The target is a MADF domain-containing protein from Acanthoscelides obtectus, and the sequence here may represent just one domain of it. The site is mostly helical, with acidic, polar and hydrophobic side chains. The binder is a nanobody, numbered sequentially along its chain. All structures and binding effects are computed, not measured, and may be mistaken.

Target sequence: MSTENLIELVEMHPSIWNKSCEQYKDRYEKEKAWIEIARRIFQDWDTLGKKERNKKLDALKKKWKNINDSLRKYLDTRSGDAAKKRNMYTLRP

Starting nanobody: QVQLQESGGGLVQAGGSLRLSCAVSGIDFSSATMYWYRQAPGKQRELVAIITKSGRTKYADSAKGRFTISRDNTKNTVYLQMDNLKPEDTAVYYCNARRLLLGYWGQGTQVTVSS

This is the structural model for those sequences.
């Protein structure tokens, strides 16, 4: 499973990461998103038992957290680069 | 620095069509995932459509079969073709970009569909 493929799949599910999305605070929508991602990544998903599915979900979520942490660390070492500066209209009430 | 500028909104009769555009500058557009959201009066902002850098698309149920998201990386522009418009599609439509965990929003364009 490639890091780039996981990133792209997560980007298709804003409920996981977009605080401006209505579904972001909905635990059910977040879990559905992770199951859909897992089904796309693990071809044997539908044959797995419940414990094995949970292990794979936990592994995916951990991998995403590690990717996320690495990218944030990378961005932070750029010492507040102008690239973090952006159009603030994205945070409308 | 980073700018997302929506255009193409307006007033249209039910059953009509509009094409929204969002021009993006200040980021590497070809590596960004692009989104359209909308917000009707008194409602929360909702997802309409997604297009990834590889061209994968996803639509909200309300948009399936009527709306088409596309992108032109040579023009740094994402589009939303909206067909068979209904009064319930009336909203401010927002362009959104995501690259390297950073998200950017446009100011929105008003779409009004009269019956």
């Amino acid at each position: 499973m490639s890091t780039e493929n996981l990133i792209e799949l997560v980007e298709m599910h804003p409920s996981i990461w977009n605080k401006s999305c209505e579904q972001y605070k909905d635990r059910y929508e977040k879990e559905k998103a992770w199951i859909e991602i897992a089904r796309r990544i693990f071809q044997d998903w539908d044959t797995l038992g419940k414990k094995e599915r949970n292990k794979k979900l936990d592994a995916l979520k951990k991998k995403w957290k590690n990717i996320n942490d690495s990218l944030r660390k990378y961005l932070d070492t750029r010492s507040g680069d102008a690239a973090k500066k952006r159009n603030m209209y994205t945070l409308r009430p | 620095q980073v700018q997302l500028q929506e255009s193409g909104g307006g007033l249209v009769q039910a059953g009509g069509s509009l094409r929204l555009s969002c021009a993006v500058s200040g980021i590497d557009f070809s590596s960004a995932t692009m989104y359209w959201y909308r917000q009707a009066p008194g409602k929360q902002r909702e997802l309409v459509a997604i297009i990834t850098k590889s061209g994968r698309t996803k639509y909200a149920d309300s948009a399936k079969g009527r709306f088409t998201i596309s992108r032109d990386n040579t023009k740094n522009t994402v589009y939303l073709q909206m067909d068979n418009l209904k009064p319930e599609d009336t909203a401010v439509y927002y362009c959104n970009a995501r690259r390297l965990l950073l998200g950017y929003w446009g100011q929105g364009t008003q779409v009004t569909v009269s019956s």

At the outset, the nanobody's CDR1 and CDR2 loops meet the target between Glu4 and Trp17, while CDR3 touches the target's Trp17 and Leu71.

## Variant 1: L101F

L101F, in CDR3, gives a better predicted binder. Leu101 packs against the target's Leu71, whereas Phe101 also reaches Ile7 and Trp64. The broad ring probably covers this hydrophobic patch more fully. The replacement is carried forward.

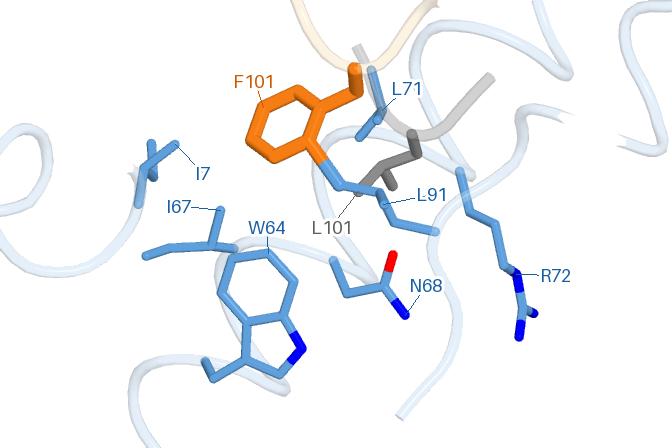
L101F near the target's Ile7, Trp64 and Leu71, with the old side chain gray, the new one orange and target residues blue. Only one of the repeated predictions is pictured each time, with dashes for its possible hydrogen bonds; the discussion ignores those that don't recur across predictions.

## Variant 2: G103Q

G103Q, also in CDR3, underperforms the best design so far in silico. Gly103 has no steady contact, and glutamine adds a hydrogen bond to the target's Asn18. However, the binder's Ser54 and Arg56 lose polar contacts with the target's Glu8, and Arg56 with Asn5, which may outweigh the gain. Glycine stays.

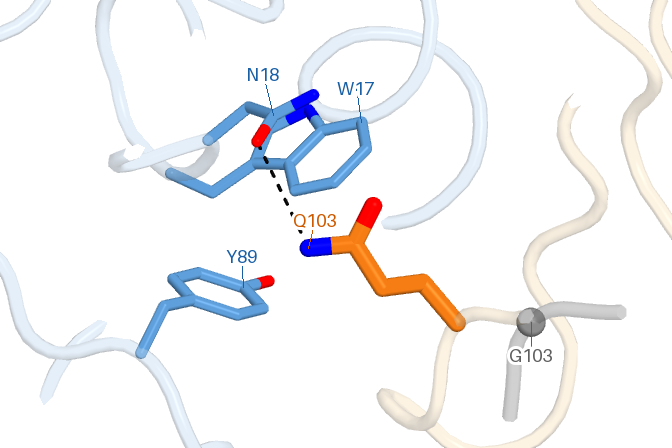
G103Q beside the target's Trp17, Asn18 and Tyr89.

## Variant 3: L102R

L102R is predicted to destabilize the complex. Leu102, in CDR3, only grazes the target's Arg86. Arginine brings a second positive charge close to that residue, so repulsion is a likely cause, and leucine is retained.

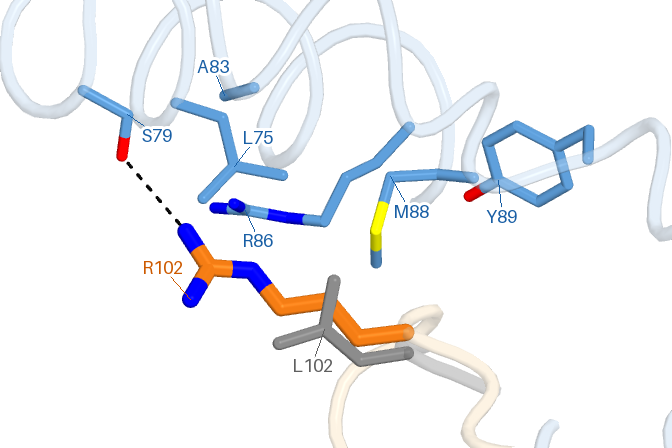
L102R with the target's Leu75, Arg86 and Tyr89.

## Variant 4: T52F

With T52F, in CDR2, the nanobody is a far poorer predicted binder. Thr52 hydrogen-bonds to the target's Glu8 and packs against Glu8 and Met12. Phenylalanine is bulkier and has no hydroxyl, but the variant cannot be placed reliably, so its contacts are unknown. Threonine stays.

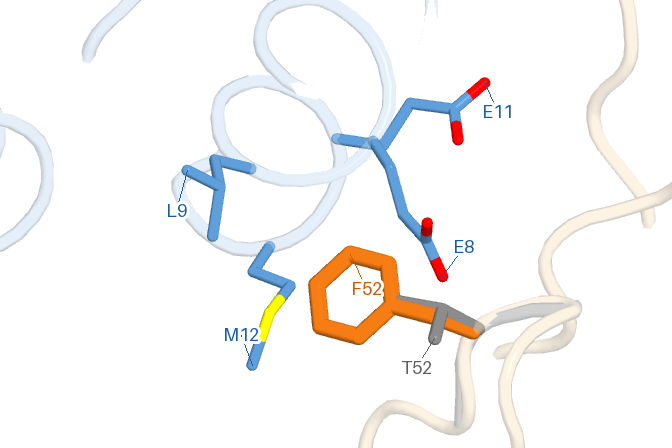
T52F laid onto the earlier design's pose, near the target's Glu8 and Met12.

## Variant 5: S54N

S54N underperforms by a wide margin in silico and is dropped. Ser54, in CDR2, hydrogen-bonds to the target's Glu8 through both backbone and side chain. No dependable binding arrangement emerges with asparagine, suggesting that a longer polar group cannot reproduce this close fit.

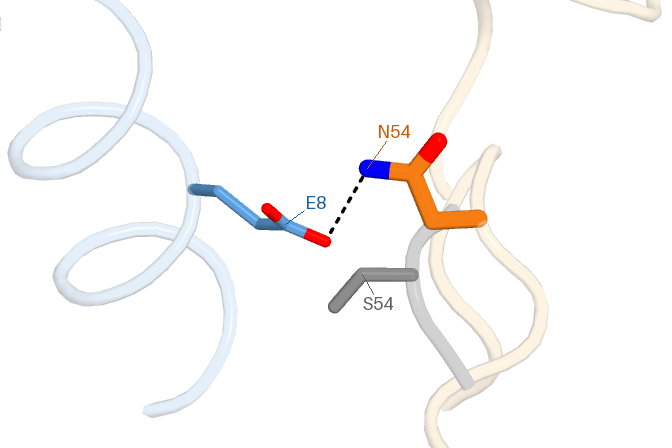
S54N next to the target's Glu8.

## Variant 6: F101D

F101D makes a poorer predicted binder. Aspartate forms a salt bridge with the target's Arg72, but the ring's packing on Ile7, Trp64 and Leu71 disappears and the nanobody shifts. An ion pair apparently cannot make up for uncovering that hydrophobic surface, so Phe101 remains.

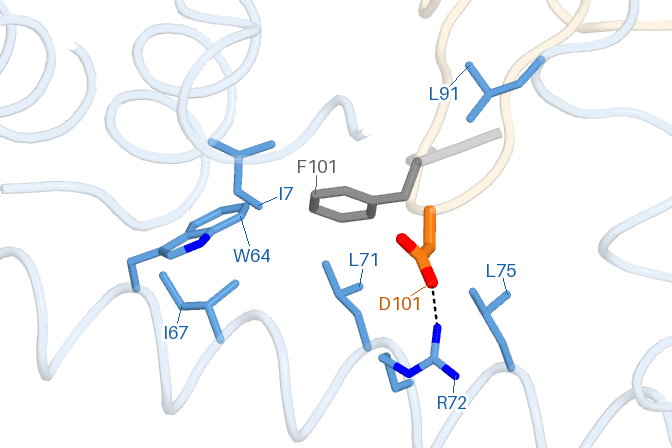
F101D among the target's Ile7, Trp64, Leu71 and Arg72.

## Variant 7: F101I

F101I is predicted to destabilize the complex and is set aside. Isoleucine keeps the target's Leu71 and picks up Arg72 and Met88, but misses Ile7 and Trp64. The binder's Arg56 also loses its hydrogen bond to the target's Asn5. Hydrophobicity alone seems insufficient here without the ring's shape and reach.

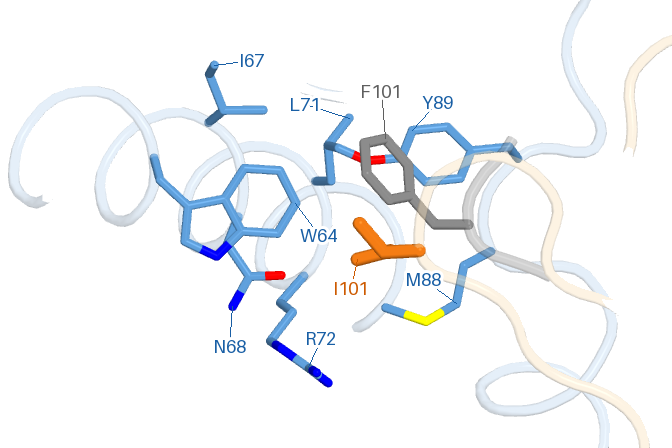
F101I with the target's Trp64, Leu71, Arg72 and Met88.

## Variant 8: S54P

For S54P, the prediction is strong destabilization, and the variant's placement is uncertain. Proline has neither the hydroxyl nor the backbone NH that serine can offer the target's Glu8, and it restricts the loop's shape. Together with S54N, this suggests a need for a small hydrogen-bond donor. Ser54 is kept.

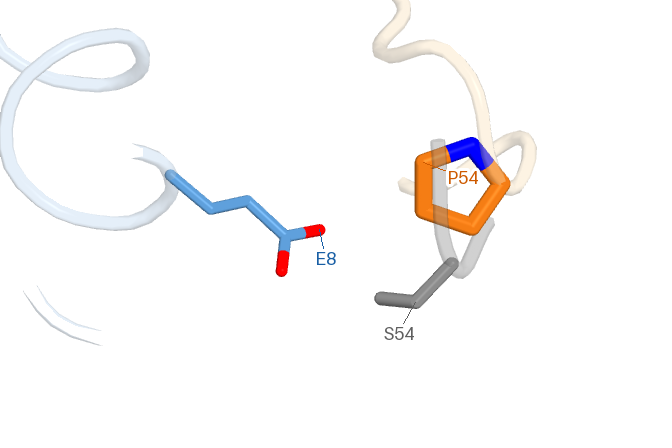
S54P beside the target's Glu8.

## Variant 9: Y35H

Y35H, in CDR1, yields a much poorer predicted binder. Tyr35 hydrogen-bonds to the backbone of the target's Glu11 and rests against Trp17. Histidine may be too short to do both, though there is no trustworthy model of the complex to check. Tyrosine stays.

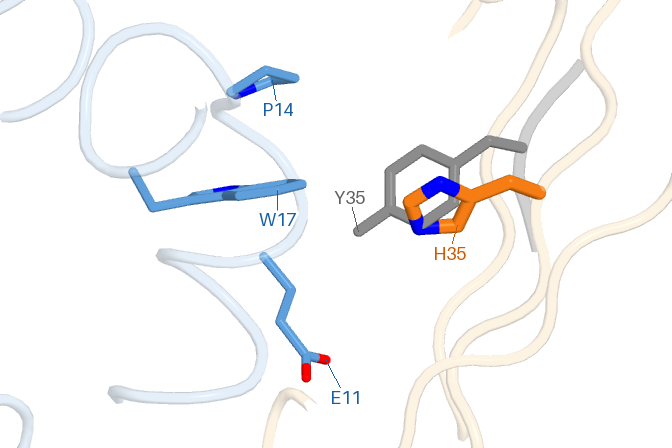
Y35H near the target's Glu11, Pro14 and Trp17.

## Variant 10: G103R

In silico, G103R underperforms the best design so far and is discarded. Unlike glycine, arginine packs on the target's Trp17 and hydrogen-bonds to Asn18. Yet the nanobody moves, and its Phe101 loses the target's Ile7. The long side chain may fit only by disturbing the rest of the interface.

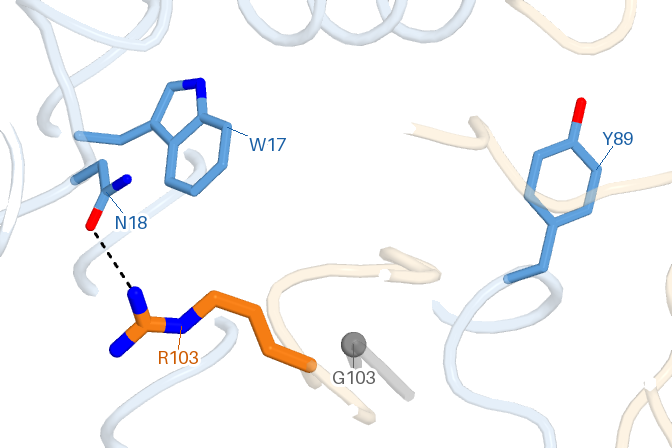
G103R with the target's Trp17, Asn18 and Tyr89.

## Variant 11: G103N

G103N is a poorer predicted binder, so glycine again stays. Asparagine adds a hydrogen bond to the target's Asn18, but the nanobody shifts. Despite new packing by its Tyr35 and Trp105, its Arg56 loses the target's Asn5, Glu8 and Leu9. In this background, each side chain tried at position 103 reaches Asn18 at a cost elsewhere.

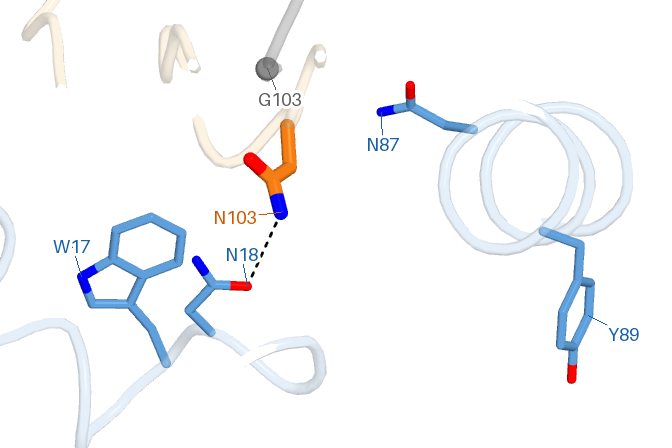
G103N near the target's Trp17, Asn18 and Asn87.

## Variant 12: T52Y

T52Y is predicted to destabilize the complex severely, and no reliable arrangement is found. Tyrosine has a hydroxyl, but holds it much farther out than the one Thr52 offers the target's Glu8. As with phenylalanine, the ring is probably too large for the space beside Glu8 and Met12. Threonine is retained.

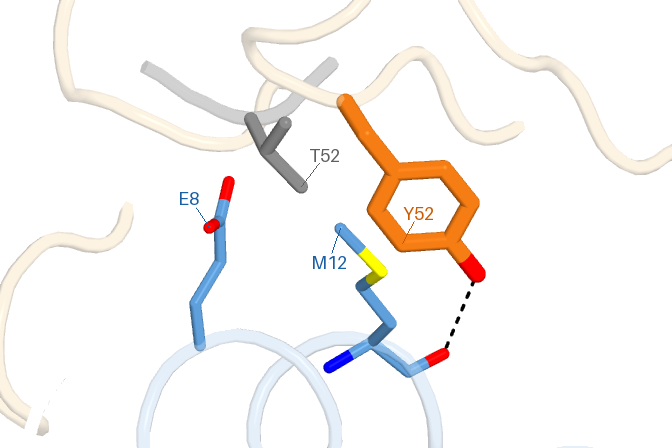
T52Y beside the target's Glu8 and Met12.

## Variant 13: L100K

The CDR3 replacement L100K underperforms in silico and is not kept. Leu100 only brushes the target's Leu71, and lysine makes no lasting contact. So small a change in contacts does not explain the result.

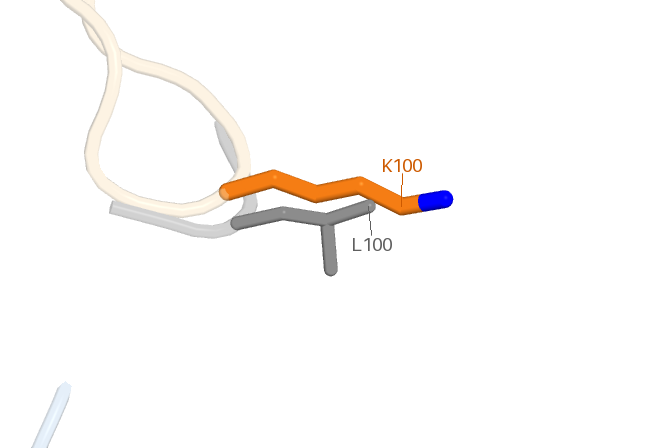
L100K, with no target residue close enough to be drawn.

## Variant 14: R98V

R98V, in CDR3, outperforms the best design so far in silico and is carried forward. Both arginine and valine pack on the target's Trp17, but valine does so without bringing a long, charged side chain to this hydrophobic surface, which may be its advantage. Elsewhere, the binder's Lys58 gains a salt bridge with the target's Glu36, while its Ile50 loses contact with the target's Pro14.

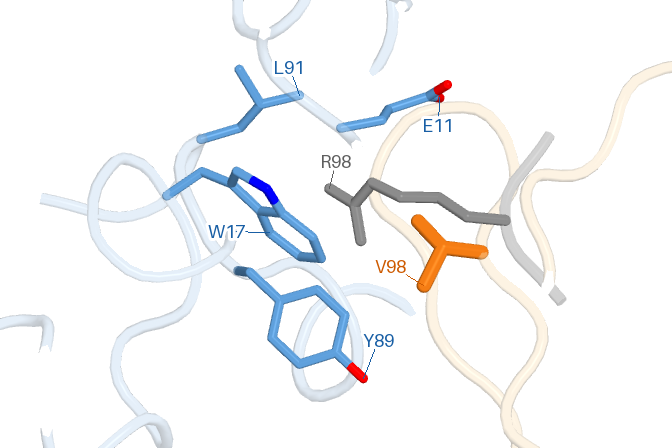
R98V with the target's Glu11, Trp17, Tyr89 and Leu91.

## Variant 15: G103Q

G103Q, now alongside Val98, is predicted to stabilize the complex and is adopted. Glycine only skims the target's Asn87 and Tyr89. Glutamine hydrogen-bonds to Asn18 as in variant 2, but now also packs on Trp17, with no losses elsewhere. The two variants differ only at position 98, so the smaller valine plausibly leaves room for glutamine to settle. A replacement's value can depend on its neighbors.

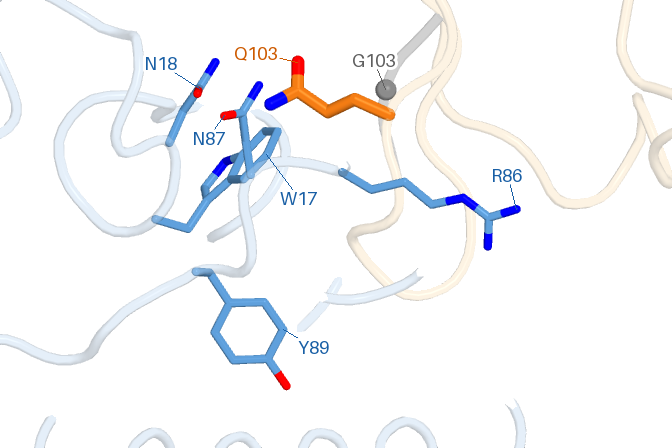
G103Q among the target's Trp17, Asn18, Asn87 and Tyr89.

## Variant 16: Q103H

Q103H produces a far poorer predicted binder. Histidine gives up glutamine's contacts with the target's Trp17 and Asn18, instead hydrogen-bonding to the backbone of Asn87 and packing on Tyr89. These new partners appear to be poor substitutes, and Gln103 remains.

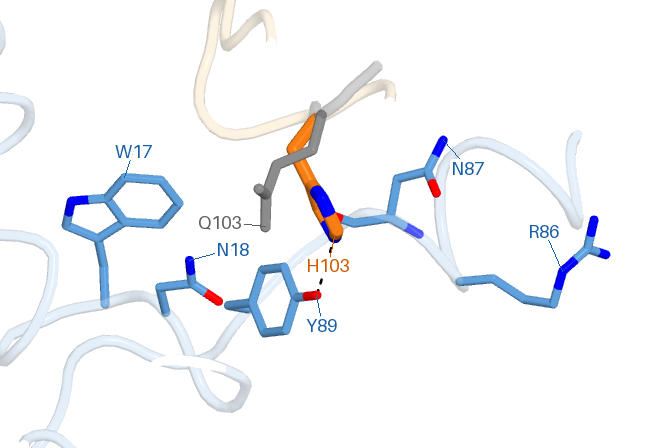
Q103H with the target's Trp17, Asn18, Asn87 and Tyr89.

## Variant 17: T33S

T33S, in CDR1, underperforms in silico. Serine preserves the hydrogen bond to the target's Glu11 but loses the packing against it, presumably for lack of threonine's methyl group. Although the binder's Tyr35 and Tyr37 gain contacts, its Lys58 loses hydrogen bonds to the target's Met12 and His13. Threonine stays.

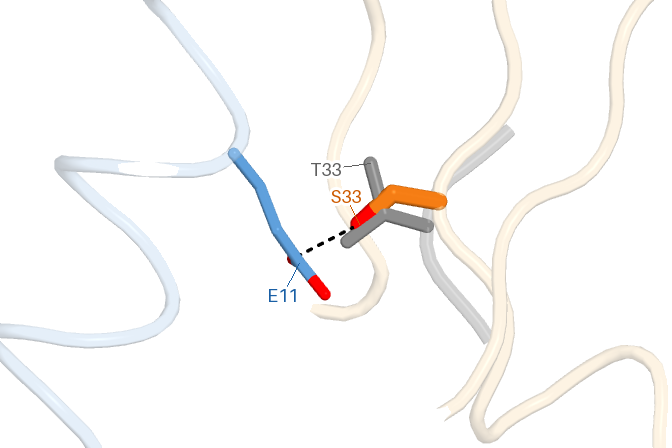
T33S next to the target's Glu11.

## Variant 18: I50W

I50W, in CDR2, is predicted to destabilize the complex greatly and is dropped. Ile50 packs on the target's Met12, and tryptophan adds Pro14 and a hydrogen bond to the Met12 backbone. However, the binder's Thr33 loses packing on the target's Glu11, and Arg56 loses its polar contacts with Asn5 and Glu8. The bulky ring probably pushes these neighbors out of position.

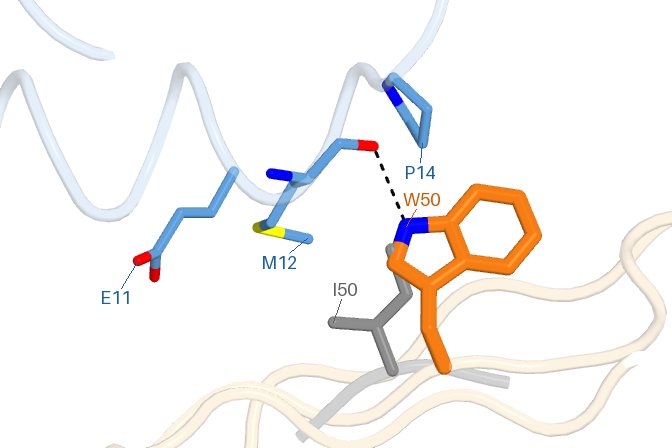
I50W near the target's Glu11, Met12 and Pro14.

## What the target favors

The best design overall is variant 15, combining L101F, R98V and G103Q. It is a far better predicted binder than the starting nanobody, and its interface is modelled with confidence.

Final nanobody: QVQLQESGGGLVQAGGSLRLSCAVSGIDFSSATMYWYRQAPGKQRELVAIITKSGRTKYADSAKGRFTISRDNTKNTVYLQMDNLKPEDTAVYYCNAVRLFLQYWGQGTQVTVSS

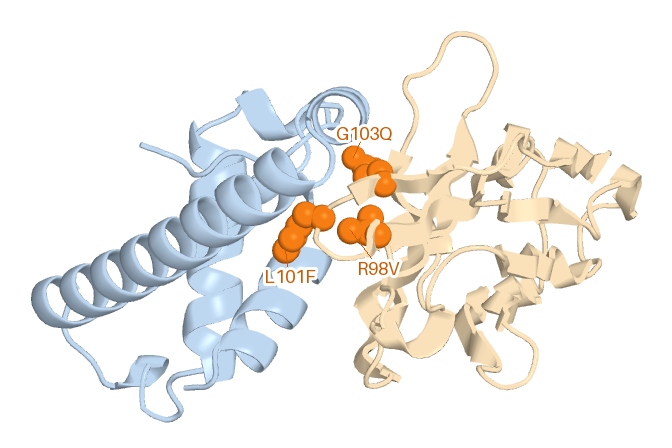
The final complex, with the target pale blue, the binder pale orange and the side chains that differ from the start as orange spheres.

Against the target's Glu8, Glu11 and Met12, the predictions favor compact binder side chains: hydroxyls at Thr33, Thr52 and Ser54, and a modest hydrophobe at Ile50. Tyr35 supplies the reach to link the target's Glu11 backbone and Trp17. The binder's Lys53, Arg56 and Lys58 pair with the target's Glu4, Glu8 and Glu36, respectively, although no variant tests them directly.

In CDR3, the predictions favor an aromatic ring at 101, which in the final design touches the target's Ile7, Val10, Glu11, Trp17, Trp64 and Leu71. They also favor leucine over a positive charge at 100 and 102, and a small hydrophobe at 98 paired with glutamine at 103 to meet the target's Trp17 and Asn18. They disfavor large rings at 50 and 52, asparagine or proline at 54, histidine at 35 or 103, and new contacts gained at the expense of the network around the target's Glu8.